A phenylalanine, the only one in the target chain, sits on a helix among the hydrophobic side chains of this site on a flagellar FlbD family protein. The starting design, an 85-residue minibinder, lays two strands over it, pairing their backbones with the target's, while its helices cover the neighbouring surface. Every structure and binding effect described here is predicted by computation, and none is measured in a laboratory.

Target sequence: MWIRLTRADGNIVTINTDYLVSIQDHGDRTLIVHTCGELLVLESQLALFEALRLQPIDRDGPKRDRRAELH

Starting binder, the first incumbent: SSPGDVFFVIFALDKDGNVIAFRFRAARELPFEPSPEQMEIIAEVAQEAVAEMLQAESPEELQELYRRLQEQMRRMIEEFYRQQQ

Predicted complex (target, then binder):
């Protein structure tokens, strides 16, 4: 599948999602890890989340608050 | 197995690096529905692997770590499928 993303420098890039590894919340940007490297994009993780049809991970109740416990 | 069985996985991470969602991108959908325990194992493996990939010091290291993750995922999914037959 092909998606159009806006790099942080304003340039448009078209990415084949077959080569995407991860998308991470990076504040007002999204960090894309690709097999060829990393890039920051302006599109939100939520928009990509829906476009990529990601499946939520079902976790045990204690683990879903782990980040709050580790502060 | 066939060339279409090469798994490309996509992970979504929160700001702390925890994997909160994923999708397998094999040539077709998984032929089975993983159990909740199998899903948790998938998530734990992915979280450790992505954390290592984010610490990679070169593009070459990143690609090697990803290749190892893909192979590990493939073997793990094949075993889970066999267990459900």
């Amino acid at each position: 599948m092909w998606i159009r993303l806006t790099r942080a420098d304003g340039n448009i890039v078209t990415i084949n999602t077959d080569y995407l590894v991860s998308i991470q919340d990076h504040g007002d940007r999204t960090l894309i890890v690709h097999t060829c490297g990393e890039l920051l994009v302006l599109e939100s993780q939520l928009a990509l989340f829906e476009a990529l049809r990601l499946q939520p991970i079902d976790r045990d109740g204690p683990k879903r608050d782990r980040r709050a416990e580790l502060h | 197995s066939s060339p279409g069985d090469v798994f490309f996985v996509i992970f979504a991470l929160d700001k702390d690096g925890n994997v909160i969602a994923f999708r397998f991108r094999a040539a077709r959908e998984l032929p089975f529905e993983p159990s909740p325990e199998q899903m948790e194992i998938i998530a734990e493996v992915a979280q450790e692997a992505v954390a290592e990939m984010l610490q990679a010091e070169s593009p070459e290291e990143l690609q090697e770590l990803y290749r190892r993750l893909q192979e590990q995922m493939r073997r793990m999914i094949e075993e889970f499928y066999r267990q459900q037959q």

## Mutant 1: A12N+A21G

A12N+A21G, applied to this binder, yields a looser predicted binder of the target, and the starting design stays. Binder Ala12 rests against target Ile23 and Phe49, and binder Ala21 against target Phe49 and Leu54. The mutant cannot be placed reliably, so its contacts are unknown. A polar asparagine plausibly suits this hydrophobic patch poorly, though the two changes are not separated.

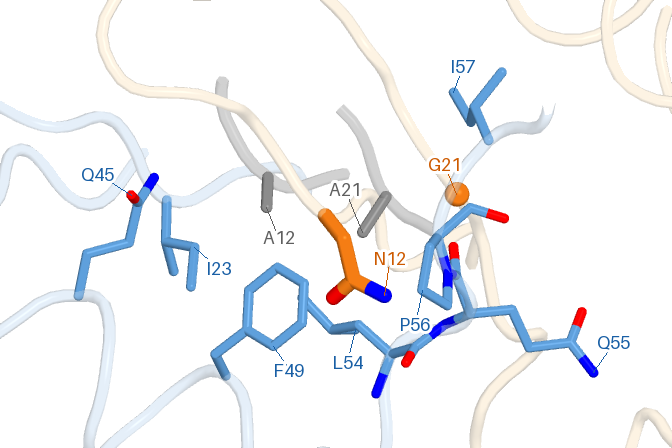
A12N+A21G laid onto the earlier pose, with old side chains in gray, new ones in orange and target residues, including Ile23, Phe49 and Leu54, in blue. The close-ups each come from a single predicted structure, whose polar contacts are dashed; the text counts only contacts that most of the models share.

## Mutant 2: F8R+V9A+D16N

Judged against the incumbent, the F8R+V9A+D16N mutant's modelled hold on the target is firmer, and all three changes are kept. Binder Arg8 lies against target Asp18 as the phenylalanine did, and a positive charge may suit that acidic neighbour better. Binder positions 9 and 16 still only graze the target. Elsewhere, binder Glu40 gains a salt bridge to target Arg59, and binder Gln63 loses its packing against target Thr35.

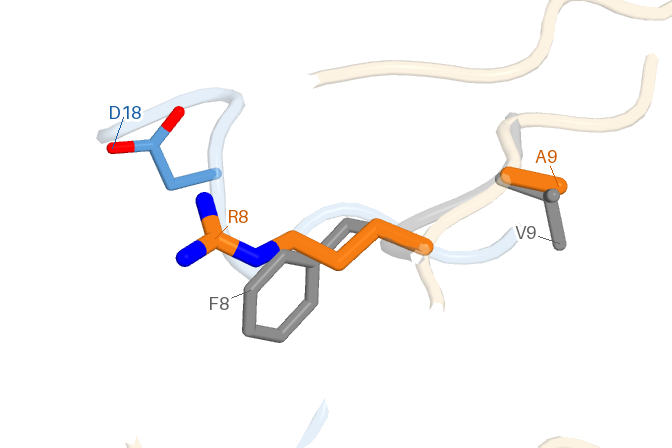
F8R+V9A, shown with target Asp18.

## Mutant 3: V50I+L54R

The V50I+L54R substitution enhances predicted affinity for the target and gives a new incumbent. Binder Ile50 keeps valine's contact with target Ser22 and also reaches target Val21. Binder Arg54 retains leucine's packing against target Leu31 and Val33 while adding a salt bridge to target Glu38. Arginine seems suited to a hydrophobic patch edged by an acid, with its stem covering the patch and its tip meeting the charge, but either change could supply the gain.

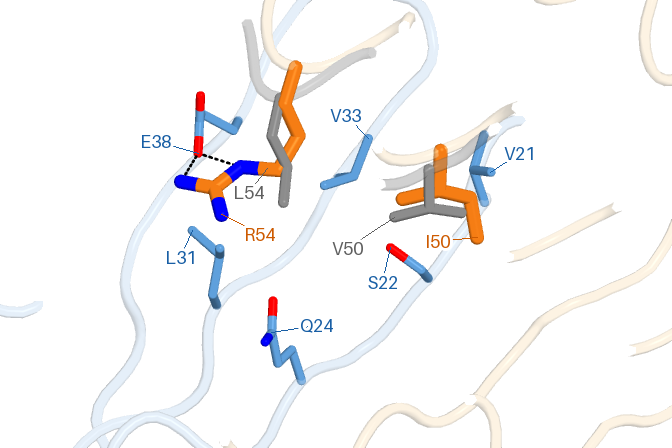
V50I+L54R among target Val21, Ser22, Leu31, Val33 and Glu38.

## Mutant 4: A21G+L62R

A21G+L62R leaves the binder's computed hold tighter than the incumbent's, and both changes are carried forward. Binder Leu62 lies against target Thr35 and Cys36; arginine extends this to target Gly37 and forms a salt bridge with target Glu38. Binder Gly21 only brushes target Phe49, against which binder Ile20 also stops packing. The new charge pair probably outweighs the lost packing, although glycine's own effect is unresolved.

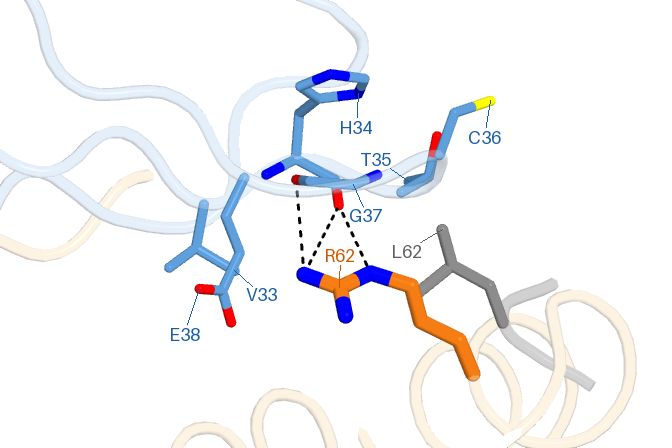
L62R beside the target segment from Val33 to Glu38.

## Mutant 5: R23E+E40N+Q63A

Under R23E+E40N+Q63A, predicted affinity goes down sharply, and the incumbent stands. At binder position 23, glutamate keeps contact with target Leu54 but loses arginine's packing against target Arg53 and its hydrogen bond to the backbone of target Leu52. Binder Asn40 meets target Arg59 with a hydrogen bond in place of a salt bridge. Since binder Gln63 has only a glancing contact to lose, the other two changes are the likelier causes.

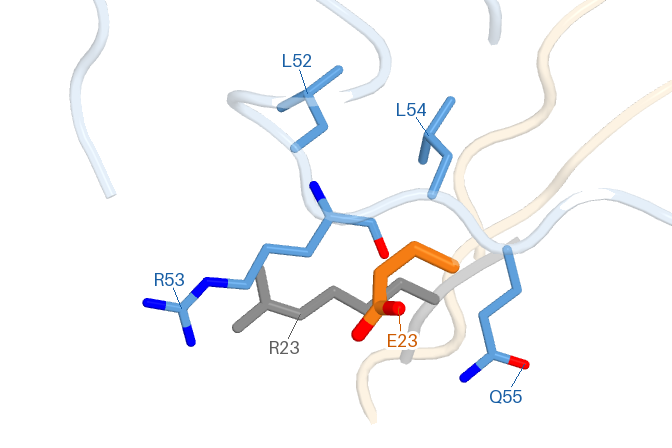
R23E with target Leu52, Arg53, Leu54 and Gln55.

## Mutant 6: G21H+R54N

G21H+R54N yields a far looser binder in the prediction and is discarded. In the incumbent, binder Gly21 skims target Phe49 and Gln55 to Ile57, while binder Arg54 spans target Leu31, Val33 and Glu38. No dependable arrangement emerges for the mutant, so any explanation is tentative: histidine may crowd its surroundings, and the short, neutral asparagine cannot reproduce a salt bridge.

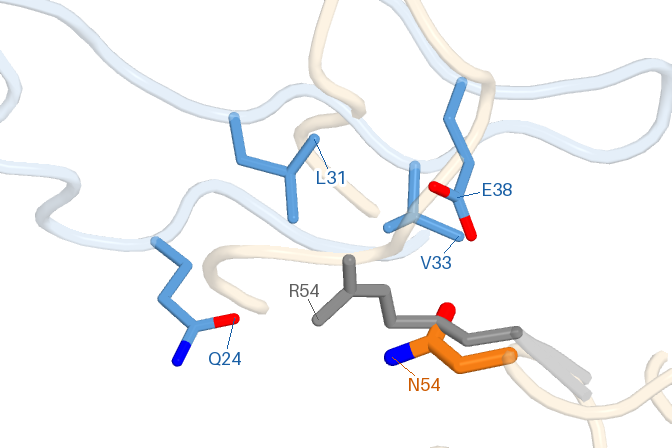
R54N laid onto the earlier pose, near target Gln24, Leu31, Val33 and Glu38.

## Mutant 7: R62E+Y66N

Compared with the incumbent, the R62E+Y66N mutant's predicted hold is looser, so neither change is kept. Binder Glu62 puts a negative charge beside target Glu38, presumably turning attraction into repulsion. Binder Asn66 still meets target Val21 but lacks tyrosine's contact with target Thr35. Binder Ile50 and Met39 also lose their packing, which new hydrogen bonds from binder Arg8 to the target backbone apparently fail to offset.

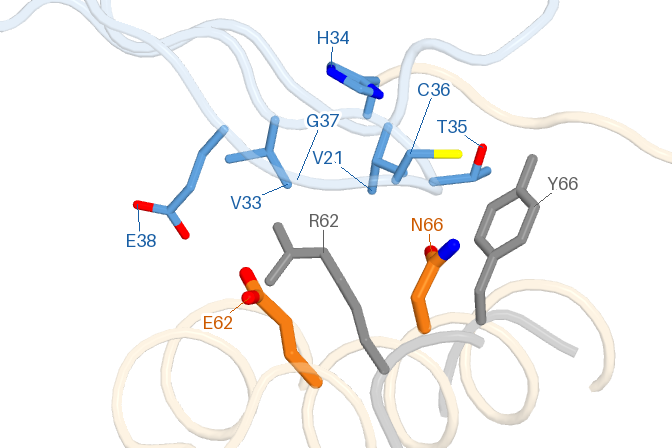
R62E+Y66N with target Val21, Thr35 and Glu38.

## Mutant 8: V6P+M39Q

The V6P+M39Q substitution enhances computed affinity, and this mutant becomes the incumbent. The changed residues offer little explanation: binder position 6 has no lasting target contact, and binder Gln39 lies against target Ile57 as methionine did. Binder Arg25 gains packing against target Asp18 and a hydrogen bond to the backbone of target Thr17, while binder Ile50 leaves target Ser22. Proline might help indirectly by stiffening its loop.

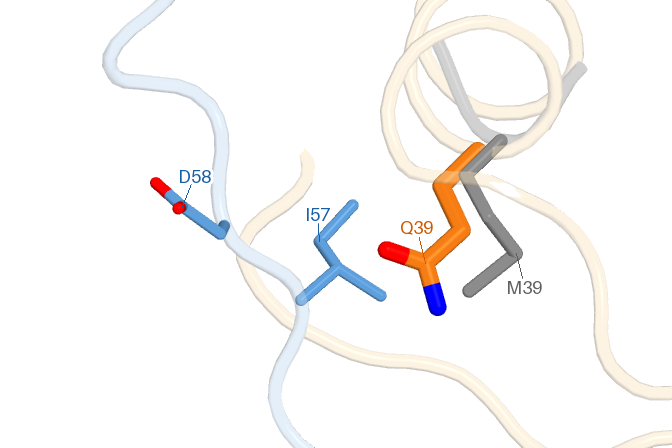
M39Q beside target Ile57 and Asp58.

## Mutant 9: I20T+E57A

I20T+E57A leaves the modelled hold looser than the incumbent's and is dropped. Binder Thr20 preserves the backbone pairing with target Ile57, and binder position 57 has no stable contact in either form, so the cause may be indirect. Binder Arg25 disengages from target Thr17 and stops packing against target Asp18, binder Ala43 leaves target Arg59, and binder Tyr66 gains a hydrogen bond to the target backbone.

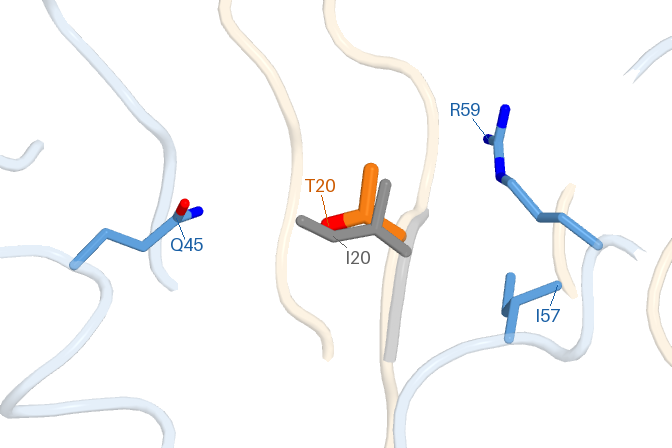
I20T with target Gln45, Ile57 and Arg59.

## Mutant 10: P3L+E71R

Under P3L+E71R, expected affinity holds about steady, and the incumbent is retained. Neither binder position engages the target consistently, before or after. Binder Arg25 loses its hydrogen bond to target Thr17, and binder Ala43 its contact with target Arg59, which suggests that these interactions matter little.

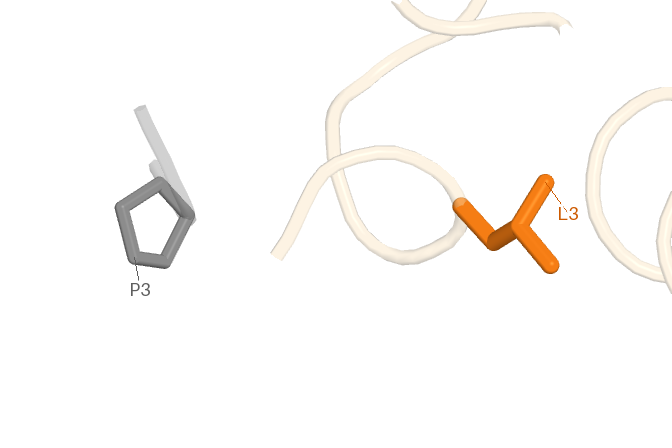
P3L with the old binder laid onto the new pose and no target residue near enough to draw.

## Mutant 11: I10Q+F11L+P59L

I10Q+F11L+P59L yields a binder predicted to be looser, and it is set aside. Binder Ile10 nestles among target Leu20, Leu52 and Leu54; glutamine exchanges that packing for hydrogen bonds to the backbone of target Thr17 and Leu20. Binder Leu11 maintains the strand pairing, and binder Leu59 newly touches target Cys36. Lost hydrophobic burial is a likely cost, as is the broken salt bridge between binder Glu40 and target Arg59.

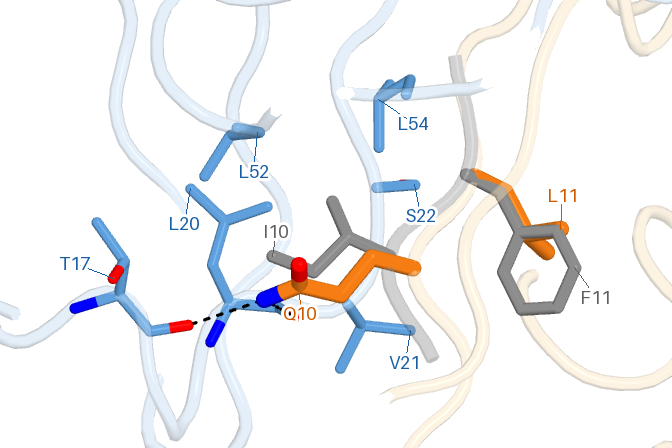
I10Q+F11L among target Thr17, Leu20, Val21, Leu52 and Leu54.

## Mutant 12: G4R+Q47A

Judged against the incumbent, the G4R+Q47A mutant's computed hold is neither appreciably firmer nor looser, and the changes are not adopted. Binder position 4 makes no persistent contact as glycine or arginine. Alanine removes the hydrogen bond from binder Gln47 to target Arg59. That bond appears dispensable, perhaps because water can replace it.

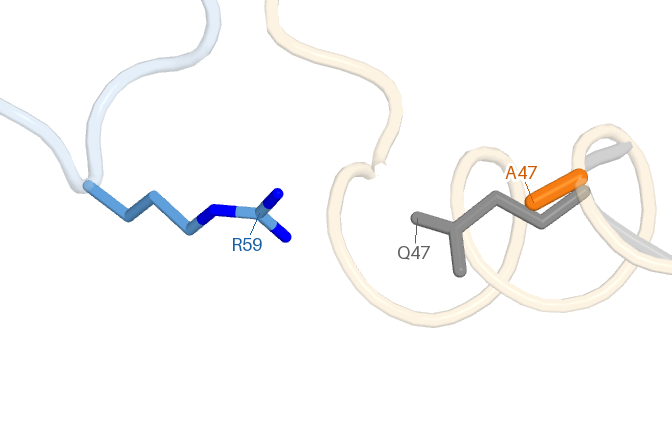
Q47A next to target Arg59.

## Mutant 13: A43E+R62S

The A43E+R62S substitution greatly reduces predicted affinity, leaving the incumbent in place. Binder Ser62 merely grazes target His34 and Thr35, giving up arginine's packing and its salt bridge to target Glu38. Binder Glu43 loses alanine's contact with target Arg59 despite their opposite charges, and binder Glu40 loses its bridge to the same residue. Both regions may contribute to the decline.

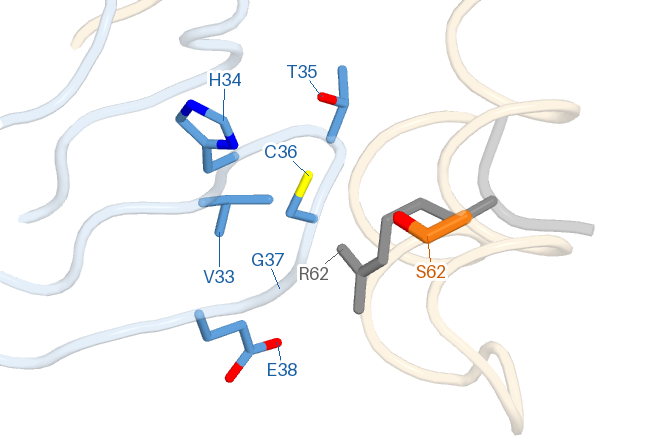
R62S beside the target segment from Val33 to Glu38.

## Mutant 14: G17L+G21M+E40W

G17L+G21M+E40W leaves the predicted hold much looser, and none of it is kept. Binder Met21 lies against target Phe49, Leu54, Gln55 and Pro56, where glycine has only faint contacts, and binder position 17 stays peripheral. Binder Trp40 forfeits glutamate's salt bridges to target Arg59 and Arg64. Either that loss outweighs the added packing or methionine itself may strain the fit, as binder Asp14 also loses its hydrogen bond to target Gln24.

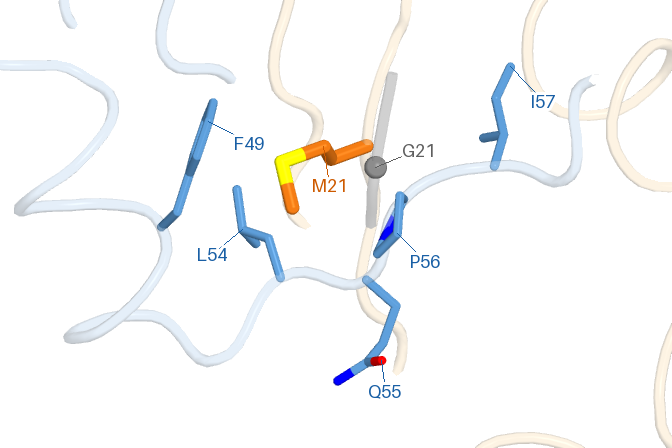
G21M among target Phe49, Leu54, Gln55, Pro56 and Ile57.

## Mutant 15: F11T+I50H

Under F11T+I50H, modelled affinity goes down steeply, and the incumbent remains. Binder Thr11 keeps the backbone hydrogen bonds to target Val21 and Ile23. Binder His50 abandons isoleucine's contact with target Val21 to pack and hydrogen-bond with target Ser22 and Gln24. These polar contacts may repay the lost hydrophobic one poorly, and removing the ring of binder Phe11 could also weaken the binder's own fold.

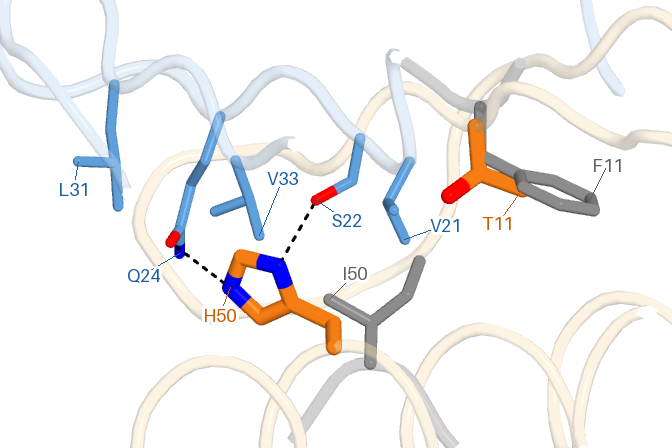
F11T+I50H with target Val21, Ser22 and Gln24.

## Mutant 16: F22Y+R54K

F22Y+R54K, applied to the incumbent, yields a much looser computed binder and is rejected. Binder Tyr22 retains backbone pairing with target Gln55 but loses phenylalanine's packing against target Ile57. Binder Lys54 still touches target Val33 and Glu38 and gains a hydrogen bond to target Gln24, yet lacks arginine's salt bridge and its contact with target Leu31. The bridge from binder Glu40 to target Arg59 also goes, so several losses may add up.

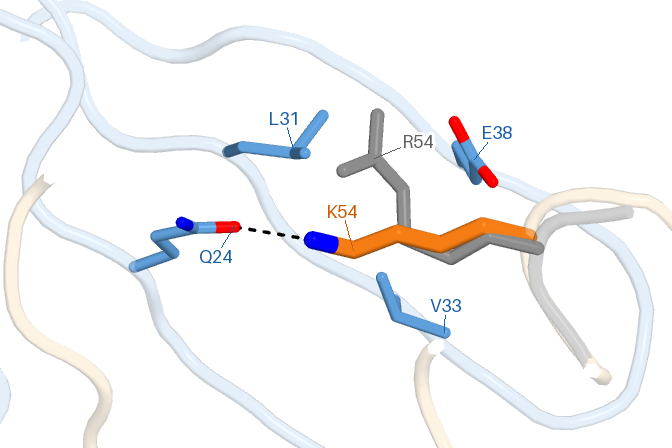
R54K with target Gln24, Leu31, Val33 and Glu38.

## Mutant 17: K15S+R54K

Beside the incumbent, the K15S+R54K mutant's expected hold is looser, and it is not taken forward. Binder Ser15 touches target Asp25 as lysine did. Binder Lys54 again bonds to target Gln24 while losing contact with target Leu31 and the salt bridge to target Glu38. With no other contacts altered, this suggests that arginine's reach and broad tip matter beyond its charge, although R54K is not tested alone.

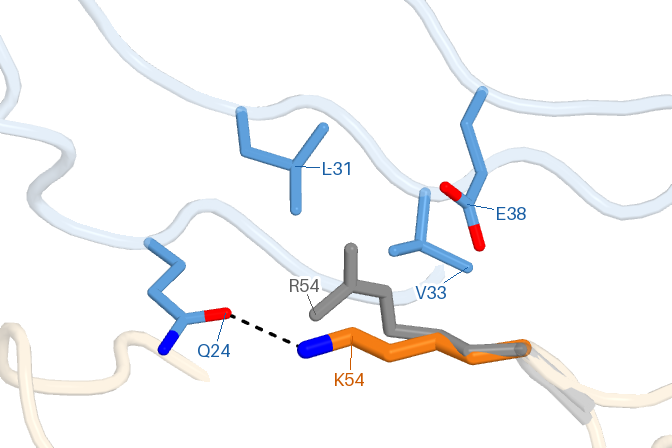
R54K near target Gln24, Leu31, Val33 and Glu38.

## Mutant 18: E40R+I50E

The E40R+I50E substitution strongly reduces computed affinity, and the incumbent stays. Binder Glu40 pairs with target Arg59 and Arg64, whereas arginine finds no lasting contact, probably because like charges repel. Binder Glu50 hydrogen-bonds to target Ser22 but gives up isoleucine's packing against target Val21. Placing a carboxylate on this largely nonpolar surface may carry a further cost in shed water.

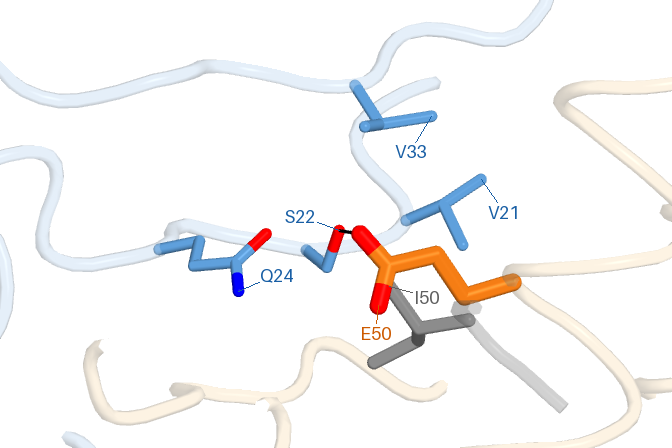
I50E with target Val21, Ser22, Gln24 and Val33.

## Mutant 19: P36L+M53K

P36L+M53K leaves the binder's predicted hold far looser than the incumbent's and is discarded. Binder Met53 rests against target Val21, but lysine makes no stable contact, and binder Ile50 loses that valine too. Binder Leu36 gives up only proline's faint contact with target Asp58. Uncovering the valine is the more evident explanation, though replacing proline could also alter the binder's first helix.

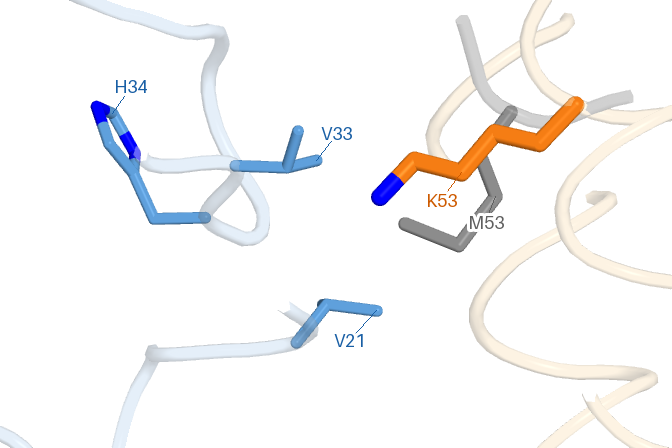
M53K near target Val21, Val33 and His34.

## What the target wants

The best design overall is mutant 8, which carries V6P+F8R+V9A+D16N+A21G+M39Q+V50I+L54R+L62R. It is predicted to bind far better than the starting design, and its interface is modelled with confidence.

Final binder: SSPGDPFRAIFALDKNGNVIGFRFRAARELPFEPSPEQQEIIAEVAQEAIAEMRQAESPEERQELYRRLQEQMRRMIEEFYRQQQ

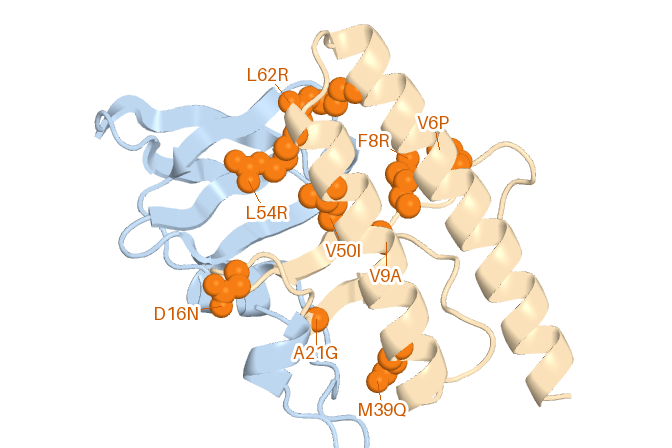
The final complex, with the target in pale blue, the binder in pale orange and side chains that differ from the start as orange spheres.

Because every mutant combines changes, the preferences of single positions are inferences. The predictions favor a foundation of backbone pairing, with binder Phe11 and Leu13 joined to target Val21, Ile23 and Asp25, and binder Ile20 and Phe22 to target Ile57 and Gln55. Around it they favor hydrophobic cover: binder Ile10 among the target's leucines, binder Ala12 against target Ile23 and Phe49, binder Phe22 against target Ile57, and binder Ile50, Met53 and Tyr66 around target Val21. Binder position 21 appears best kept small.

At the edges, the predictions favor arginines at binder positions 54 and 62, which lie along the target while reaching its Glu38, and glutamate at binder position 40, facing target Arg59 and Arg64. Binder Arg23, bonded to the backbone of target Leu52, also seems worth keeping, whereas binder positions 3, 4, 47 and 71 tolerate the changes tried. The predictions disfavor polar or charged replacements at the hydrophobic contacts, even those that add hydrogen bonds, along with bulk at binder position 21, lysine for arginine at binder position 54, and any removal or reversal of the charges at binder positions 40, 54 and 62.